# Fitting a nanobody to the helix and strand of HypA

A leucine in a strand of HypA makes backbone hydrogen bonds with two consecutive residues of our starting nanobody. This HypA, a hydrogenase maturation factor, comes from an unclassified Bacteroidota. All structures and binding effects here are computed predictions, and none has been measured.

Target: MHELSIVTNILDTIEENAISHNATIVHEIELEVGELAGVEFDALEFAMEHAPKSELLKNVKFNILKVKPIAKCQICQFEFETSEYASDCPKCKSFKTEIIKGNELKIKSFKMD

Starting nanobody: QVQLQESGGGLVQAGDSLRLSCTTSGSISSFYVMGWFRQAPGEEREFGASINRGGNTLYADSVKGRFTISRDNAKNTVYLQMNSLKAEDTAVYYCAASDDPFLLIGKDYDYWGQGTQVTVSS

Predicted structure:
Amino acid sequence: MHELSIVTNILDTIEENAISHNATIVHEIELEVGELAGVEFDALEFAMEHAPKSELLKNVKFNILKVKPIAKCQICQFEFETSEYASDCPKCKSFKTEIIKGNELKIKSFKMD
Amino acid sequence: QVQLQESGGGLVQAGDSLRLSCTTSGSISSFYVMGWFRQAPGEEREFGASINRGGNTLYADSVKGRFTISRDNAKNTVYLQMNSLKAEDTAVYYCAASDDPFLLIGKDYDYWGQGTQVTVSS
């Protein structure tokens, strides 16, 4: 995943929304970034600093909330924190588990005038 | 009712190309983002590529440089051009669309097709 492309998509999305609400400036963008979203965090921060921005977004501040992954066992339904895909269930030892949280990147909120 | 229909899947040899199509029952421009996902047997469904209304694209690292997502608003169709196919590309490929402009990476899309099988033999 190229982090500059991600940031460009975020800025485009926010700008489209801000223009539709007749905003003149965007102050803040809050992101939820899952630790399993396939995003290199330092590269994302670099891209946020250096991506081209319109006047509407020129001074925007990004706030990032890192989200820990949660898996759910398909056999016993136990939910558990994990750092990787394909984790074994700690309760029943089944490898049939699925990530249910922490694999997404979302715009949580933004502030504009 | 939103309906998405994939087509173009099949059996091909490693190194071949294949183009998938996804046709929508309504205007394609009504969605904020459309994407292609894939699911190999025994694996979780994974993101492949997406395109938003502004034409901005994202690609998973596993397909970047080999796959190209594009769209034709007049035909209400999104395409996935798959080049240099490998055995590990074997999966059911799903078209998806979302009314949520704020989900950029993830699989919680609002509308899904039934899927089309792509099998790459070596």

Numbering runs sequentially along each chain, without an antibody scheme. The nanobody's CDR2 loop faces a target helix carrying N9, D12, T13 and E16, while CDR3 lies between that helix and the strand containing target L105. Each mutant is compared with the parent sequence, the best design so far.

## CDR2 at the helix

What does N52->G do in CDR2?

Result: The mutation is predicted to be damaging, and the parent stays. Asparagine hydrogen-bonds to target N9 and D12, whereas glycine has no side chain and makes no lasting contact. Framework E44 also loses a hydrogen bond to the backbone of target I99.

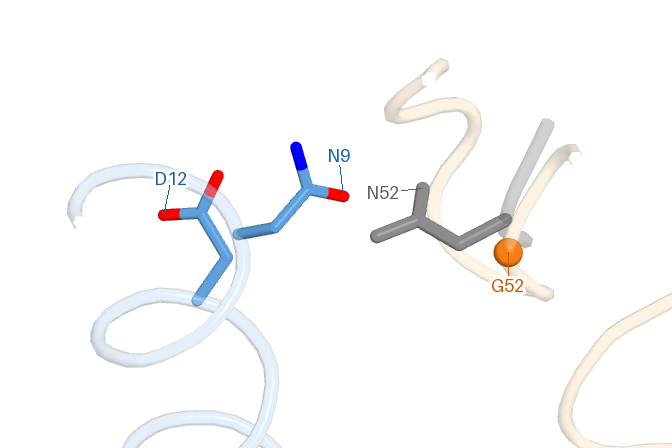
N52->G beside target N9 and D12, with the old side chain gray, the new one orange and target residues blue. Only one of the repeated predictions is pictured each time, with dashes for its possible hydrogen bonds; the text follows the consensus of the predictions, so the two can differ.

## CDR3 between helix and strand

How does CDR3 respond to L104->R/K107->R?

Result: The pair is predicted to be severely damaging, leaving no reliable binding pose. In the parent, L104 rests against target N9, I10 and I107, and K107 forms a salt bridge with target E98. Putting charge among the isoleucines is a plausible cause, but the two mutations cannot be separated.

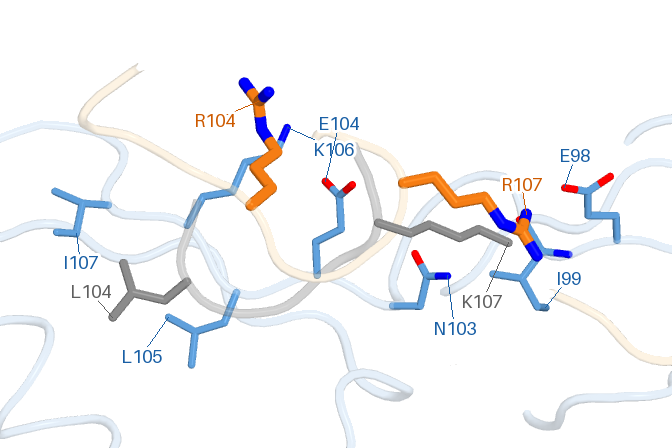
L104->R/K107->R laid onto the parent's pose, near target E98 and the stretch from N103 to I107.

What about L104->I alone?

Result: This is predicted to be advantageous and becomes the parent sequence. Isoleucine keeps the backbone bond to target L105 and the contacts with target I10 and I107, while trading packing against N9 for packing against L105. Its branch near the backbone favors extended conformations, which may suit strand pairing.

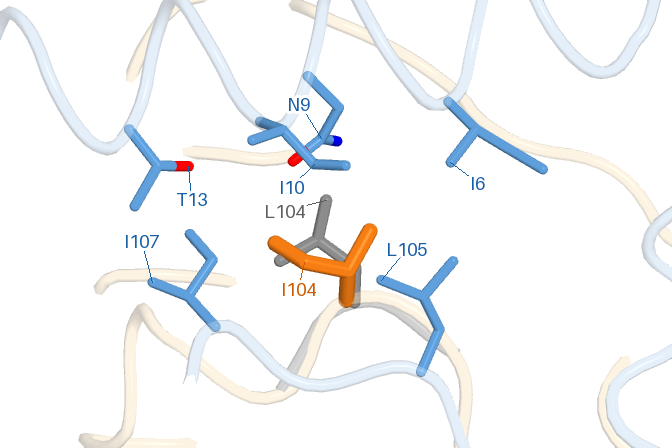
L104->I among target I6, I10, L105 and I107.

What happens with P101->H/G106->V in the same loop?

Result: Together they are predicted to be highly damaging, and no dependable pose emerges. The original proline only grazes target T13, and the glycine target E104. Either might matter for loop shape, which such sparse contacts would not reveal.

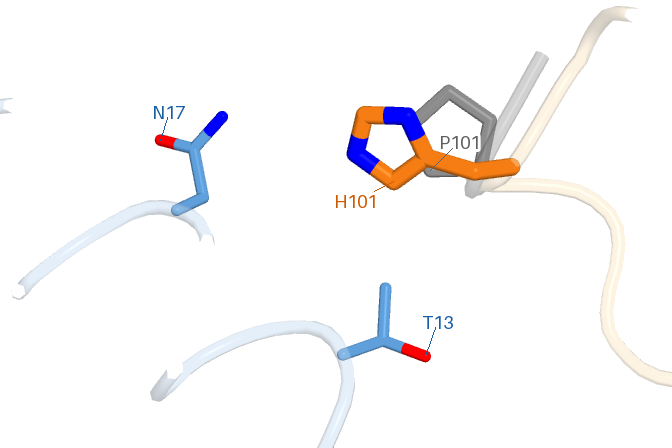
P101->H near target T13 and N17.

## CDR1 and CDR2 along the helix

How does Y32->P/N56->S fare?

Result: The combination is predicted to be advantageous, and both mutations carry forward. In CDR1, tyrosine only brushes target E16, and proline makes no persistent contact. In CDR2, serine preserves the hydrogen bond to target D12 and packs against N9 instead of D12.

Elsewhere, binder E44 loses an unfavorable approach to the like-charged target E98, but binder R53 loses its salt bridge with target E16. Neither mutation can take the credit alone.

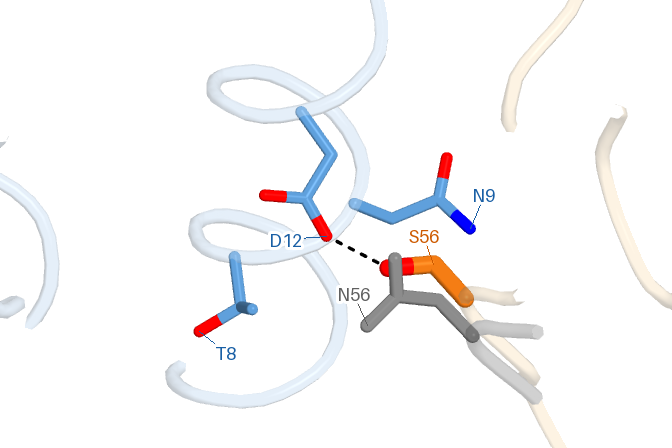
N56->S beside target T8, N9 and D12.

## The hydrophobic groove

What does I104->W do between helix and strand?

Result: Tryptophan is predicted to be very damaging, with no credible pose remaining. Isoleucine fits against target I10, L105 and I107, and the double ring is probably too large for that space.

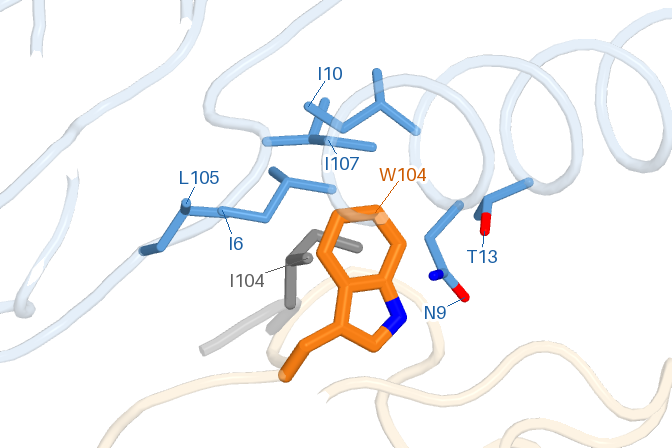
I104->W among target I10, L105 and I107.

## The polar face of the helix

How does N52->R affect CDR2?

Result: Arginine is predicted to be advantageous and joins the parent sequence. By now the asparagine only skims target N9 and T13. Arginine hydrogen-bonds to both and packs against N9, probably helped by its reach and multiple donors. Binder R53 regains its salt bridge with target E16, and binder S56 adds hydrogen bonds to target N9 and D12, although binder L58 loses its packing against N9.

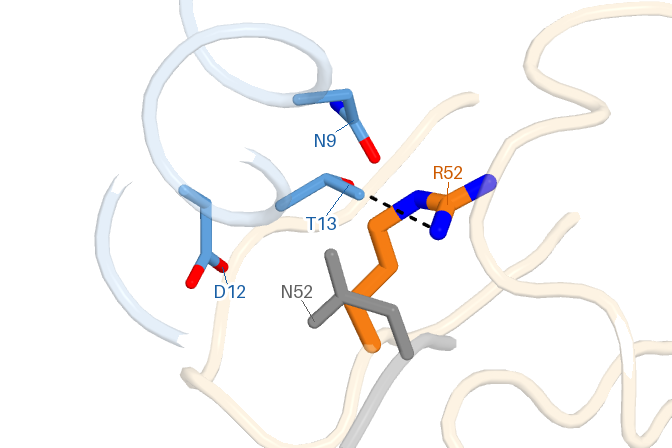
N52->R beside target N9, D12 and T13.

## The groove near the target's N-terminus

What follows from I105->R in CDR3?

Result: The predicted effect is strongly damaging. Arginine keeps the backbone pairing with target L105 and adds hydrogen bonds to target H2 and the backbone of A37. However, isoleucine's packing against target I6 and L105 disappears, and CDR2 loses some helix contacts. The new polar bonds apparently cannot replace that hydrophobic fit.

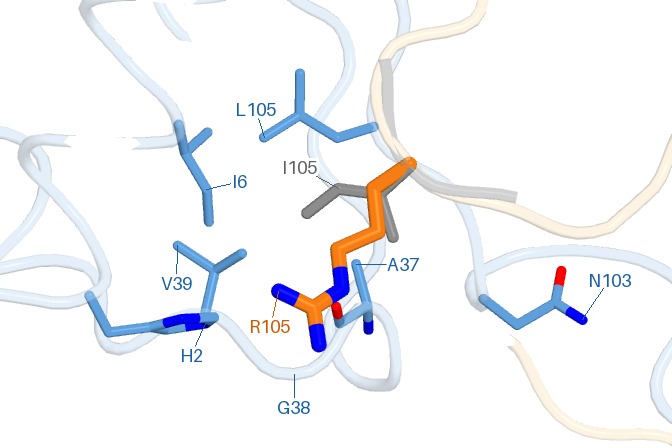
I105->R near target H2, I6, A37 and L105.

## The middle of the helix

What does R52->H change?

Result: Histidine is predicted to be sharply damaging. It hydrogen-bonds to target T13 and packs against it, but loses arginine's contacts with N9. Binder S56 also gives up its hydrogen bond to that asparagine. The shorter, stiffer side chain seems unable to span both target residues.

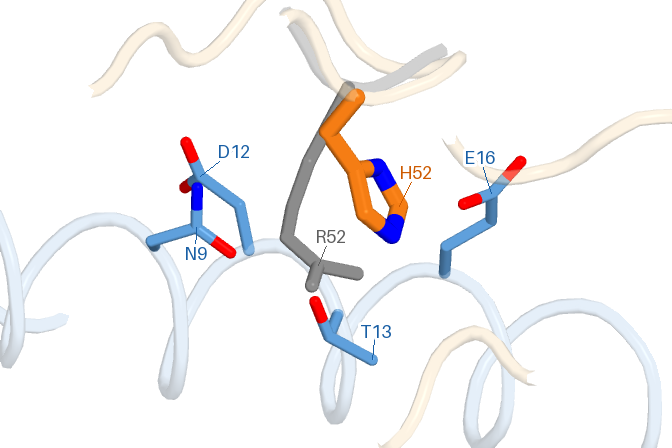
R52->H near target N9, D12, T13 and E16.

## CDR3 along the strand

What is the effect of L103->N?

Result: This mutation is predicted to be damaging. Leucine lies against target E104 and K106, while asparagine retains only K106. Charged side chains have nonpolar stems, which leucine probably covers better.

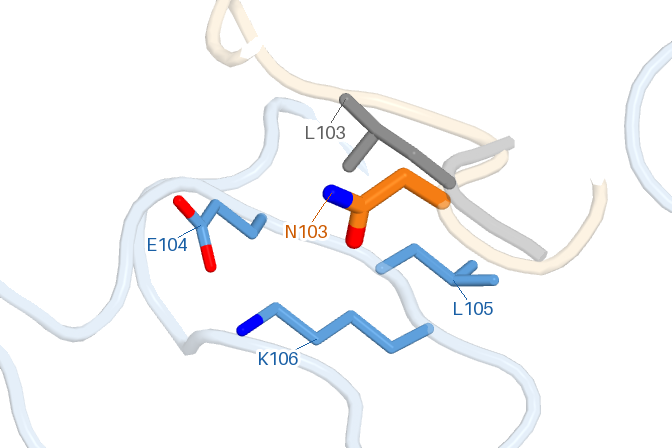
L103->N beside target E104, L105 and K106.

And G106->R, further along the loop?

Result: Here too the prediction is a damaging change. Like glycine, arginine hardly reaches target E104, so the opposite charges form no salt bridge. Binder L103 also stops packing against E104, perhaps because the loop depends on glycine's flexibility.

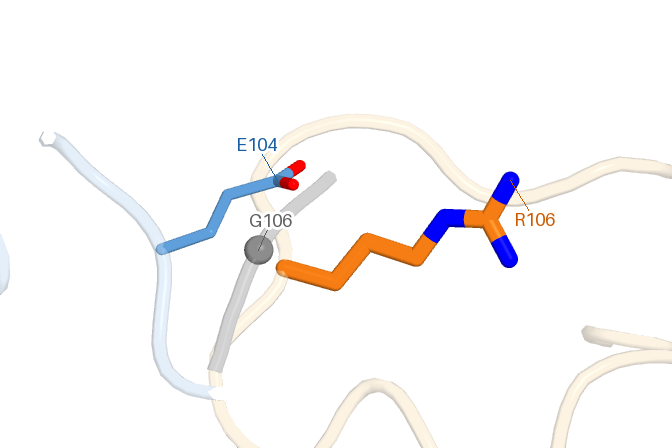
G106->R near target E104.

## From the start of the helix to its far end

How does L58->N play out in CDR2?

Result: It is predicted to be heavily damaging. Leucine packs against target S5 and I6, whereas asparagine makes only glancing contact with these and N9. A polar amide is probably poor cover for target I6.

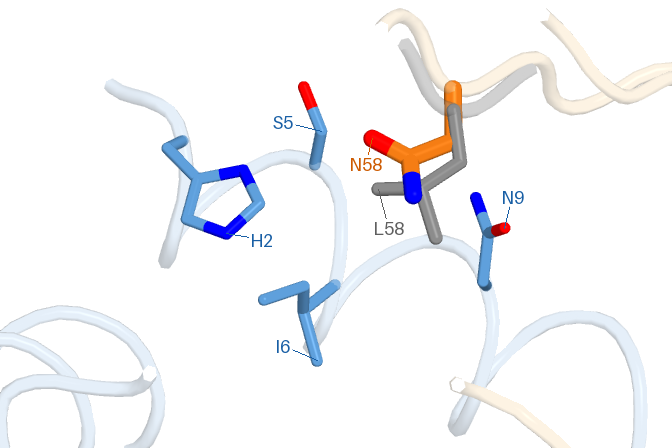
L58->N near target S5, I6 and N9.

What does S56->H/F102->W do across the two loops?

Result: The double mutant is predicted to be damaging. Histidine packs against target T8 and D12 but loses serine's hydrogen bonds to N9 and D12. Tryptophan keeps phenylalanine's contacts with target T13, I107 and F110 and adds N17. The lost bonds could explain the decline, but neither mutation is tested alone.

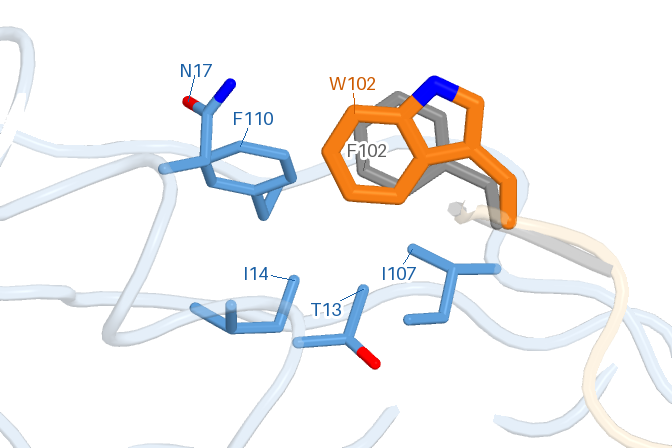
F102->W among target T13, N17, I107 and F110.

How does S56->R fare on its own?

Result: Arginine at this position is predicted to be damaging. It forms a salt bridge with target D12 and packs against T8 and N9, but serine's hydrogen bonds to N9 and through the backbone to D12 vanish. Binder R52 and I104 also lose packing against target N9, suggesting that the bulkier residue unsettles its neighbors.

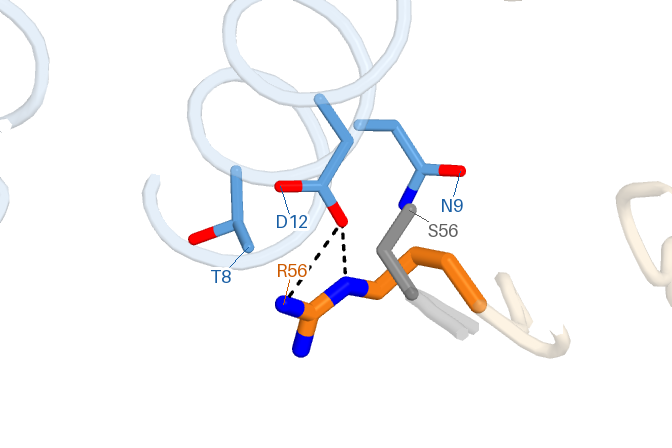
S56->R beside target T8, N9 and D12.

## The groove and its polar rim

What does the reversion I104->L do in the current parent?

Result: Going back is predicted to be damaging, in agreement with the earlier comparison. Both residues now touch target N9, I10, L105 and I107 and bond to the L105 backbone. The contacts do not explain the difference, though isoleucine's preference for strands might.

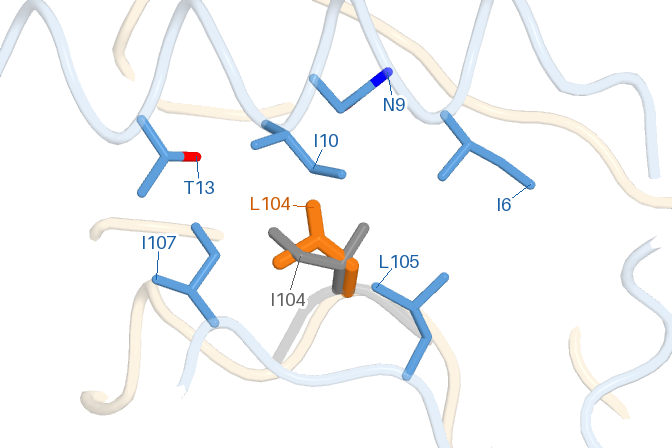
I104->L among target N9, I10, L105 and I107.

What comes of S56->D/G106->L?

Result: The prediction for this pair is severely damaging. Aspartate loses serine's hydrogen bonds and sets a negative charge beside target D12, while leucine loses glycine's faint contact with target E104. Binder R52 no longer hydrogen-bonds to target N9, and binder R53 loses its salt bridge with target E16. Charge repulsion is a likely contributor, although replacing the glycine may matter too.

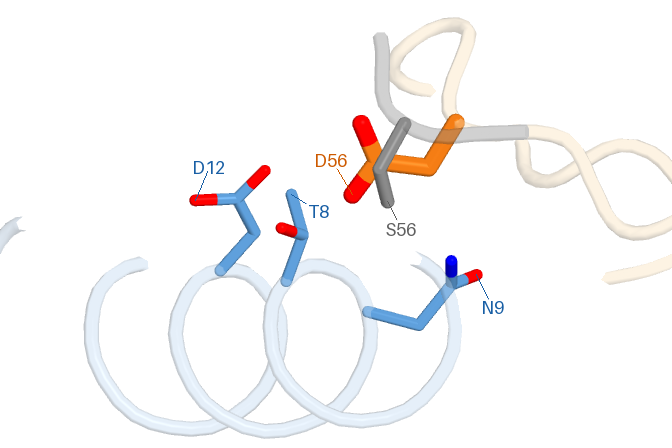
S56->D beside target T8, N9 and D12.

## What HypA wants from a binder

The best design carries Y32->P/N52->R/N56->S/L104->I. Its modelled interface is confident, and it is predicted to be strongly advantageous relative to the starting nanobody.

Final nanobody: QVQLQESGGGLVQAGDSLRLSCTTSGSISSFPVMGWFRQAPGEEREFGASIRRGGSTLYADSVKGRFTISRDNAKNTVYLQMNSLKAEDTAVYYCAASDDPFLIIGKDYDYWGQGTQVTVSS

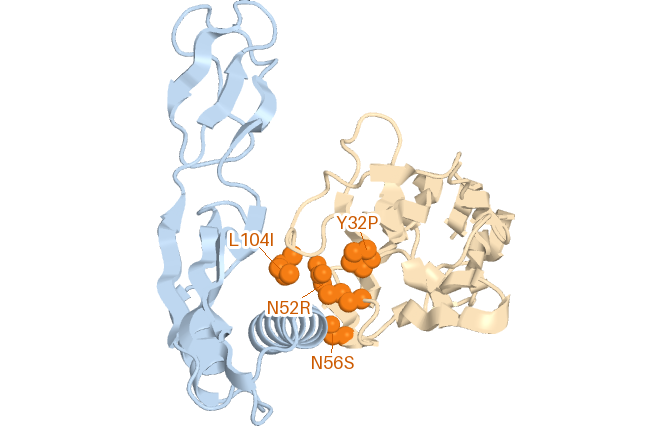
The final complex, with the target pale blue, the binder pale orange and side chains that differ from the start as orange spheres.

The predictions favor a hydrophobic CDR3 segment paired with the target strand. Binder F102 bonds to the backbone of target I107 and packs against T13 and F110, while binder L103 covers target E104 and K106. Binder I104 and I105 pair with target L105 and pack against I10 and I6, respectively. Isoleucine is preferred over leucine at 104.

Along the helix, the predictions favor a long hydrogen-bond donor at binder position 52, reaching target N9 and T13. They retain a small hydroxyl at 56 for target N9 and D12, arginine at 53 for target E16, and leucine at 58 over target S5 and I6.

They argue against great bulk at binder position 104, arginine in the groove, and polar replacements for L58 or L103. Less certainly, they discourage negative charge beside target D12 and replacing binder G106. A new salt bridge or hydrogen bond appears to be a poor trade when it disrupts the fit already there.